Substitutions in an antibody against TraM

The starting design is an antibody Fv modelled on the transcriptional repressor TraM from Bradyrhizobium.

Target: MRQPELERLTIDAIREYRASVALAETARLQRLAAEAGMASCPDRRAELQRTHEHAETEHRARQLVLNSLIDRLGYVPKIPAG

Starting design: VH: QVQLQESGPGLVKPSETLSLTCTVSGGSISIDNFHWGWIRQPPGKGLEWIGSIYLAGTPYYNPSLKSRVTISVDTSKNQFSLKMNSMTAADTAVYYCARIHFNLLEDEDFKLVKYFDYWGQGTLVTVSS VL: QSALTQPPSVSGAPGQRVAISCTGSSADIGGDSGVHWYQQLPRTAPKLLIYGNSIRSSGVPDRFSGSQSGTSASLVITGLQPEDEADYFCQSYVLRRKVFVFGTGTKVTVL

Predicted structure:
């Protein structure tokens, strides 16, 4: 794969990584609020737990992809503001 | 909490092969977010990275040692291993295994950080006839 | 293989401030790389102290702080205590060469 294509893929992977962090944090906060706010039923708390675990799994997957792309690229590319 | 423990012989004869194993407990070696490394420290001296391995990927080695080092993983035993050929007295050292954490710091300047967040207790390997 | 340069030793009395420098080439420190610090108490394994230049590992007191500027990084210990007597190592990951580089180590003596 050529360097400009690798850099573009790496920038996309950084954006996907950022989105996965945000989704995992949102899912974590929703789960904690349901546990603290206390009108929620067991089924809803279980669903929020599964959503949080899925978001964490996606976050870890994006991190691995990004690590591989940055190692191959040999530098961290600048991300356009956006 | 993750713990790492080195095992293997403490004495190796010159020209022979060192074989060490690191057993990981309190967590799975199959968790994708971590890498696994070997570091050594000659008595009274500094630390030298030997090599590292990604679970599903290619191992990376210190260029000065690459010709005689092999690192491998056995996921069924939750272990990773070091083999180092052609040992000499200069290879006498405490050998550590360690977990490597990857993180991308998202401040204004993105930085890829890789560092050793948990270490084994170390095992002394002496190369002597 | 290059090592990052550290002073061989520094010393201070209890309560004082000591600073440990870590210097490398521009390929080893700065740019895309962060600097990490380890404490090694006598006859023990190293322990992660600071990562990403300035982020303290869990359980590390705030009297330990780190910074980086140019091709140099610094570990500062304020309020020096007897249990801080140890060897300290810096480390970077050099992305272009895909290698881990350790500093030469600094012995901190508490007087």

Residues marked HC or LC belong to the antibody's heavy or light chain, each numbered sequentially; unmarked residues are TraM's. CDR-H3 lies across the target's helices, with HC Phe102 against Gln63 and Asn67, HC Leu104 against Tyr17 and Leu66, and HC Phe110 against Ile14, Arg18 and Ile79. The light chain meets Asp71 and the loop from Gly74 to Val76.

All structures and outcomes here are computed, and none has been confirmed by experiment. Each design is compared with the best so far, called the working design.

1. Problem: With threonine in place of HC Lys114 in CDR-H3, how does predicted binding compare with the start? Solution: It is comparable, so lysine stays. Threonine loses a hydrogen bond to Asn67 and a salt bridge with Asp71. HC Tyr60 replaces LC Tyr93 in hydrogen bonding to Asp71, and such rearrangements may compensate.

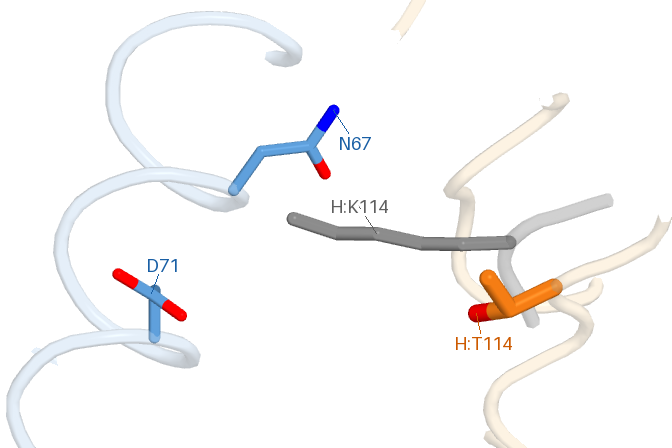
Threonine in place of HC Lys114 near Asn67 and Asp71, with the old side chain gray, the new one orange and target residues blue. Throughout, dashed lines are the polar contacts of just the one model drawn; a bond that most other predictions lack is treated as absent in the text.

2. Problem: With threonine in place of LC Asp32 in CDR-L1, is the target bound more or less tightly? Solution: Neither, the model suggests, and aspartate stays. Threonine still rests against Val76 but gives up the hydrogen bond to its backbone and the contact with Tyr75, apparently at little cost.

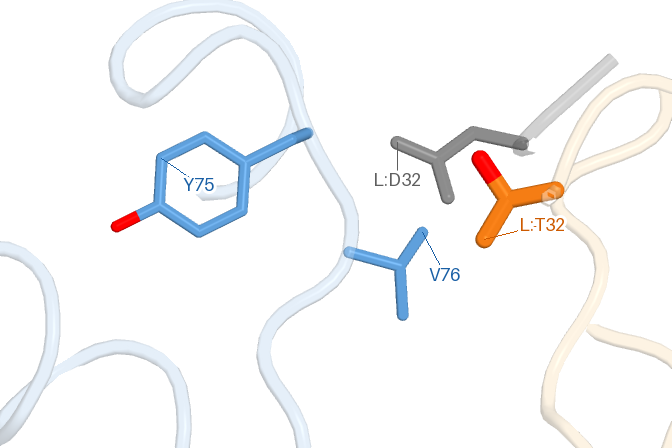
Threonine in place of LC Asp32, with Tyr75 and Val76.

3. Problem: Is binding gained or reduced with glycine in place of HC Tyr54 (CDR-H2), methionine in place of HC Leu112, serine in place of HC Lys114 (both CDR-H3) and alanine in place of LC Leu95 (CDR-L3)? Solution: Predicted binding is greatly reduced, and the set is dropped. The model cannot place the antibody reliably. Trimming LC Leu95, which covered Ile70, Asp71, Gly74 and Tyr75, could remove useful packing, but no single substitution can be blamed.

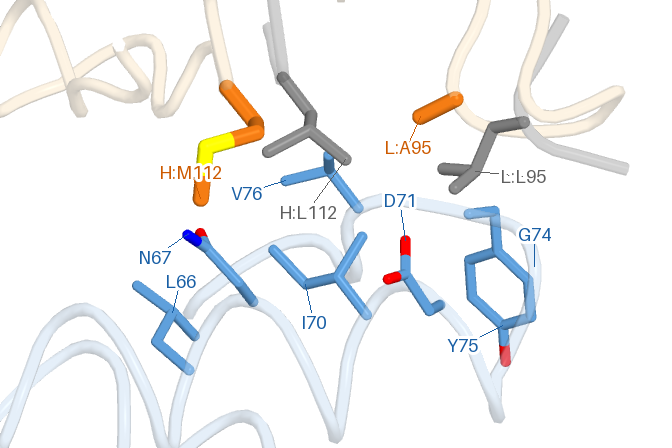
Alanine in place of LC Leu95 and methionine in place of HC Leu112, around Ile70, Asp71 and Tyr75.

4. Problem: Does binding get better or worse with histidine in place of HC Leu104 and arginine in place of HC Leu112 in CDR-H3, plus methionine in place of LC Tyr93 and tyrosine in place of LC Arg96 in CDR-L3? Solution: Worse, by prediction, so none is kept. Again the pose is uncertain. The leucines lay against Tyr17, Leu66 and Ile70, a greasy surface that may disfavor polar replacements, though the light-chain changes could also matter.

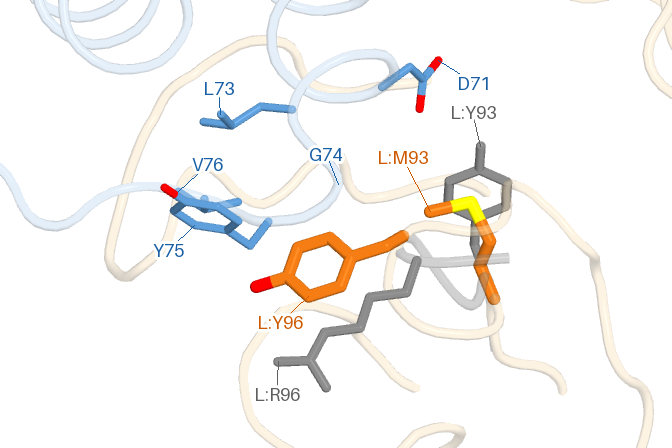
Tyrosine in place of LC Arg96 and methionine in place of LC Tyr93, laid onto the earlier pose near Asp71 and Gly74.

5. Problem: Suppose we can afford only designs that improve binding; does glycine in place of HC Asp107 in CDR-H3 qualify? Solution: It does; predicted binding rises, and this becomes the working design. Neither residue steadily touches TraM, so direct contacts offer no explanation. Glycine may ease a turn or relieve repulsion in this acidic loop.

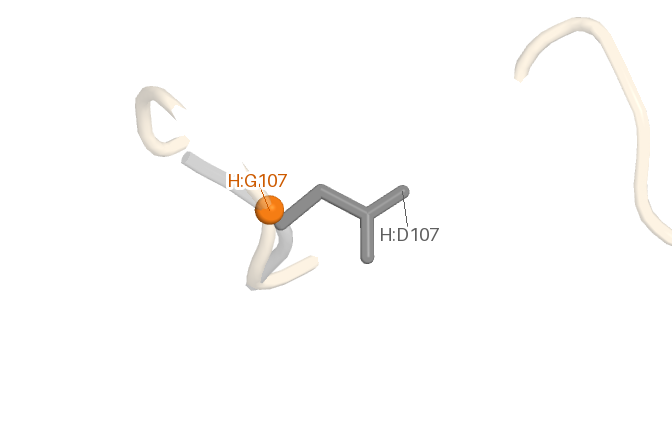
Glycine in place of HC Asp107, with no target residue close enough to draw.

6. Problem: With leucine in place of HC Asn103 in CDR-H3, how does the design compare? Solution: Modelled binding is similar, and asparagine stays. Its hydrogen bond to Tyr17 gives way to glancing contact with Tyr17 and Gln63, suggesting that this bond is dispensable.

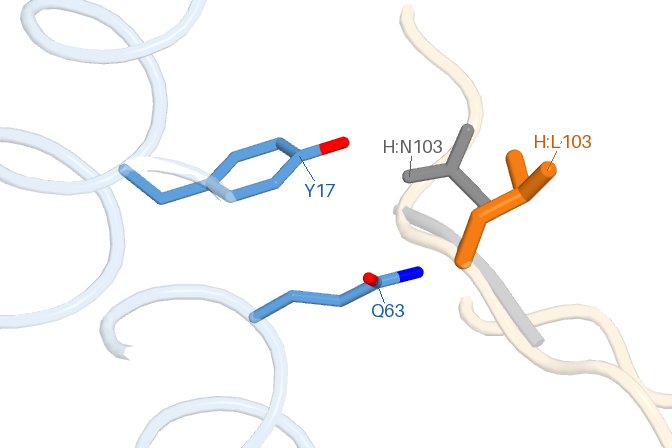
Leucine in place of HC Asn103, with Tyr17 and Gln63.

7. Problem: Does methionine in place of LC Leu95 in CDR-L3 tighten or loosen the hold? Solution: Neither, in the prediction, so leucine remains. Both cover Ile70, Gly74 and Tyr75, and methionine also reaches Val76. Either nonpolar side chain seems adequate.

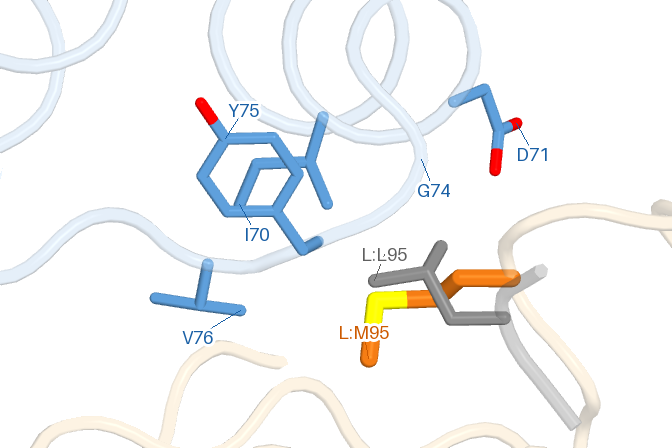
Methionine in place of LC Leu95, with Ile70, Gly74, Tyr75 and Val76.

8. Problem: Is binding gained or reduced with methionine in place of HC Leu112 in CDR-H3, now on its own? Solution: A gain is predicted, and methionine joins the working design. It keeps leucine's contact with Ile70 and adds Asn67, perhaps because an unbranched, flexible chain follows the helix better. A substitution from a losing set can thus help alone.

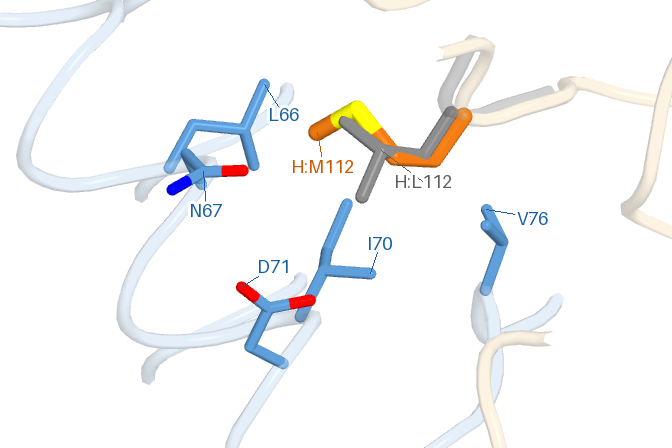
Methionine in place of HC Leu112, with Asn67 and Ile70.

9. Problem: Is binding better or worse with tyrosine in place of HC His101, tryptophan in place of HC Phe102 and phenylalanine in place of HC Leu104 in CDR-H3, plus isoleucine in place of LC Tyr93 in CDR-L3? Solution: Better, the model indicates, and all four are carried forward. HC Trp102 loses a backbone hydrogen bond to Gln63 but adds Leu64 to its packing against Gln63 and Asn67. HC Phe104 leaves Ile14, keeps Tyr17 and Leu66, and gains Gln63, Asn67 and Ile70. HC Tyr101 and LC Ile93 make no lasting contact, so LC Tyr93's hydrogen bond to Asp71 is gone. Broader aromatic coverage plausibly helps, but the credit belongs to the set.

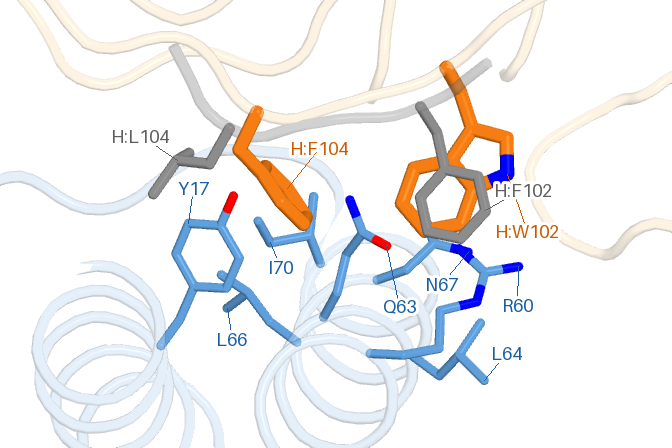
Phenylalanine in place of HC Leu104 and tryptophan in place of HC Phe102, with Tyr17, Gln63, Leu64, Leu66, Asn67 and Ile70.

10. Problem: If only improvements earn a place, does serine in place of HC Asp32 in CDR-H1 earn one? Solution: No; predicted binding is flat. Aspartate forms a salt bridge with Arg60, whereas serine merely brushes Leu64. Water may compete for these charges, making the pair worth little.

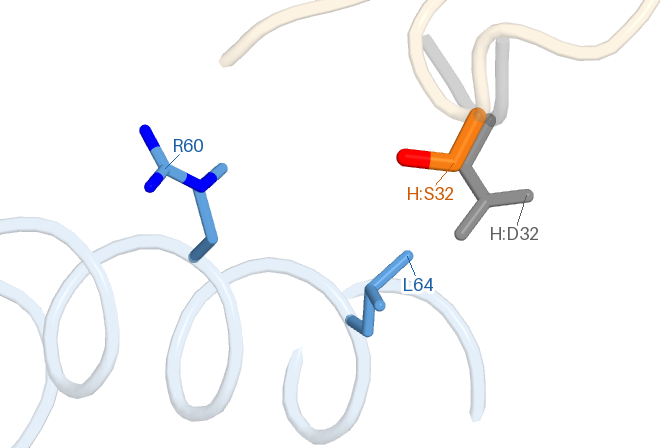
Serine in place of HC Asp32, with Arg60 and Leu64.

11. Problem: How does leucine in place of HC Phe110 in CDR-H3 compare with the working design? Solution: It is expected to bind comparably, and phenylalanine stays. The ring lies against Ile14, Tyr17 and Leu66; leucine keeps only Ile14 of these but finds Val76. Nonpolar bulk seems sufficient without a ring.

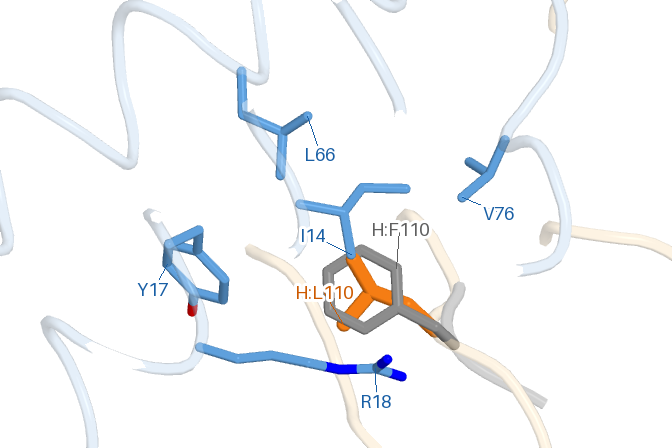
Leucine in place of HC Phe110, with Ile14, Tyr17, Leu66 and Val76.

12. Problem: With tyrosine in place of HC Phe110, is TraM held more or less tightly? Solution: Far less tightly, by prediction, so it is discarded. Tyrosine loses steady contact with TraM, and HC Trp102 and HC Phe104 also shed some packing. The added hydroxyl probably finds too little room or no polar partner in this hydrophobic patch.

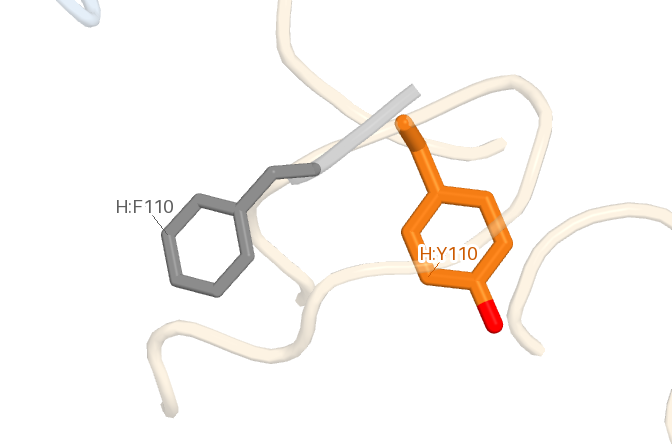
Tyrosine in place of HC Phe110, with the old binder laid onto the new pose and no target residue close enough to draw.

13. Problem: Is binding gained or reduced with asparagine in place of HC Asp32, tryptophan in place of HC Tyr54, alanine in place of HC Phe110 and lysine in place of LC Arg96? Solution: Modelled binding falls sharply, and the set is rejected. HC Asn32 trades the Arg60 salt bridge for contact with Leu64, and HC Trp54 loses tyrosine's hydrogen bond to Asn67. LC Lys96 preserves a backbone hydrogen bond with Gly74. HC Ala110 only grazes Val76 while HC Phe104 shifts toward Ile14. Losing the ring is a plausible cause, but it is not isolated here.

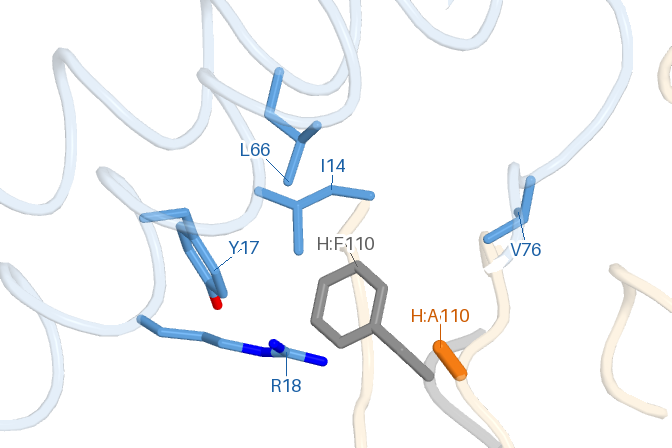
Alanine in place of HC Phe110, with Ile14, Tyr17, Leu66 and Val76.

14. Problem: Can you tell whether the antibody grips TraM more or less firmly with valine in place of HC Phe110? Solution: Less firmly, the model predicts, so phenylalanine remains. Valine rests on Val76 alone, and new hydrogen bonds from the CDR-H3 backbone to Arg18 do not make up the loss. Unlike leucine, it appears too short to reach Ile14.

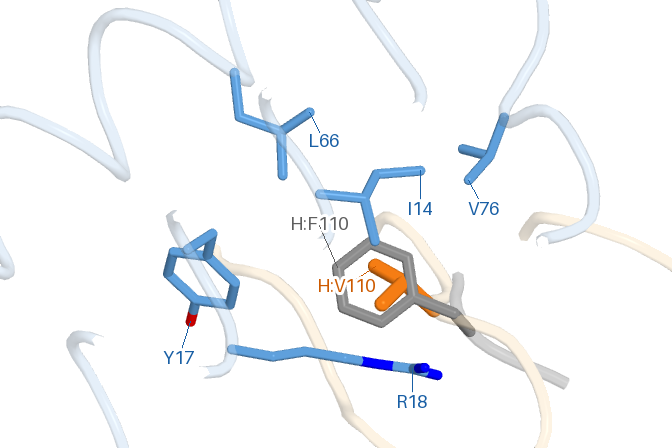
Valine in place of HC Phe110, with Ile14, Arg18 and Val76.

15. Problem: On a budget reserved for improvements, does aspartate in place of HC Glu106 in CDR-H3 qualify? Solution: It does not; predicted binding holds level. The shorter acid keeps the salt bridge with Arg18, so either length seems to serve, although HC Asp109 loses its bridge with Lys78.

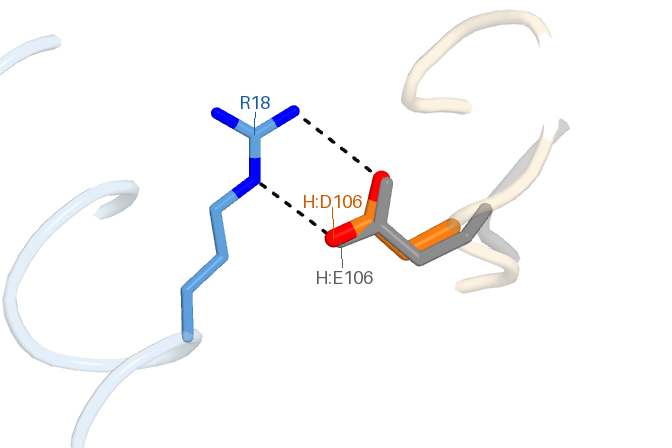
Aspartate in place of HC Glu106, with Arg18.

The best overall is design 9, carrying HC Tyr101, HC Trp102, HC Phe104, HC Gly107, HC Met112 and LC Ile93. It is predicted to bind far better than the start, with a confidently modelled interface.

Final design: VH: QVQLQESGPGLVKPSETLSLTCTVSGGSISIDNFHWGWIRQPPGKGLEWIGSIYLAGTPYYNPSLKSRVTISVDTSKNQFSLKMNSMTAADTAVYYCARIYWNFLEGEDFKMVKYFDYWGQGTLVTVSS VL: QSALTQPPSVSGAPGQRVAISCTGSSADIGGDSGVHWYQQLPRTAPKLLIYGNSIRSSGVPDRFSGSQSGTSASLVITGLQPEDEADYFCQSIVLRRKVFVFGTGTKVTVL

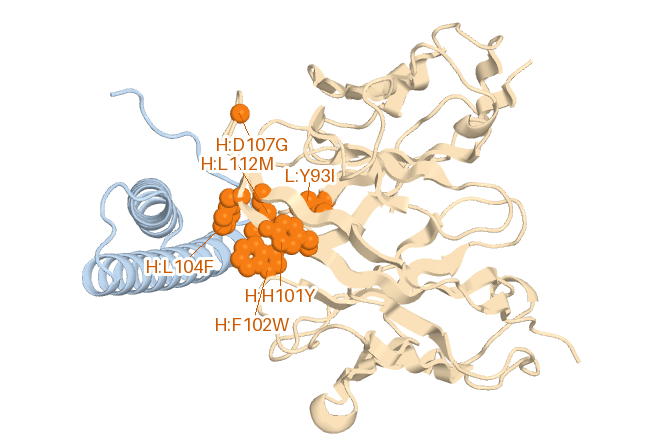
The final complex, with TraM pale blue, the antibody pale orange and side chains that differ from the start as orange spheres.

What does TraM want? The predictions favor broad nonpolar coverage of its helices by CDR-H3: phenylalanine or leucine at HC 110 against Ile14, methionine at HC 112 beside Asn67, and, as part of a set, aromatic rings at HC 102 and HC 104 across Tyr17 and the helix from Gln63 to Ile70. They also favor glycine at HC 107, and accept leucine or methionine at LC 95 over Ile70 and Tyr75. Either acid at HC 106 pairs with Arg18, while the other polar contacts tested singly seem expendable. The predictions argue against tyrosine or small side chains at HC 110 and, more tentatively, against polar residues at HC 104 and HC 112.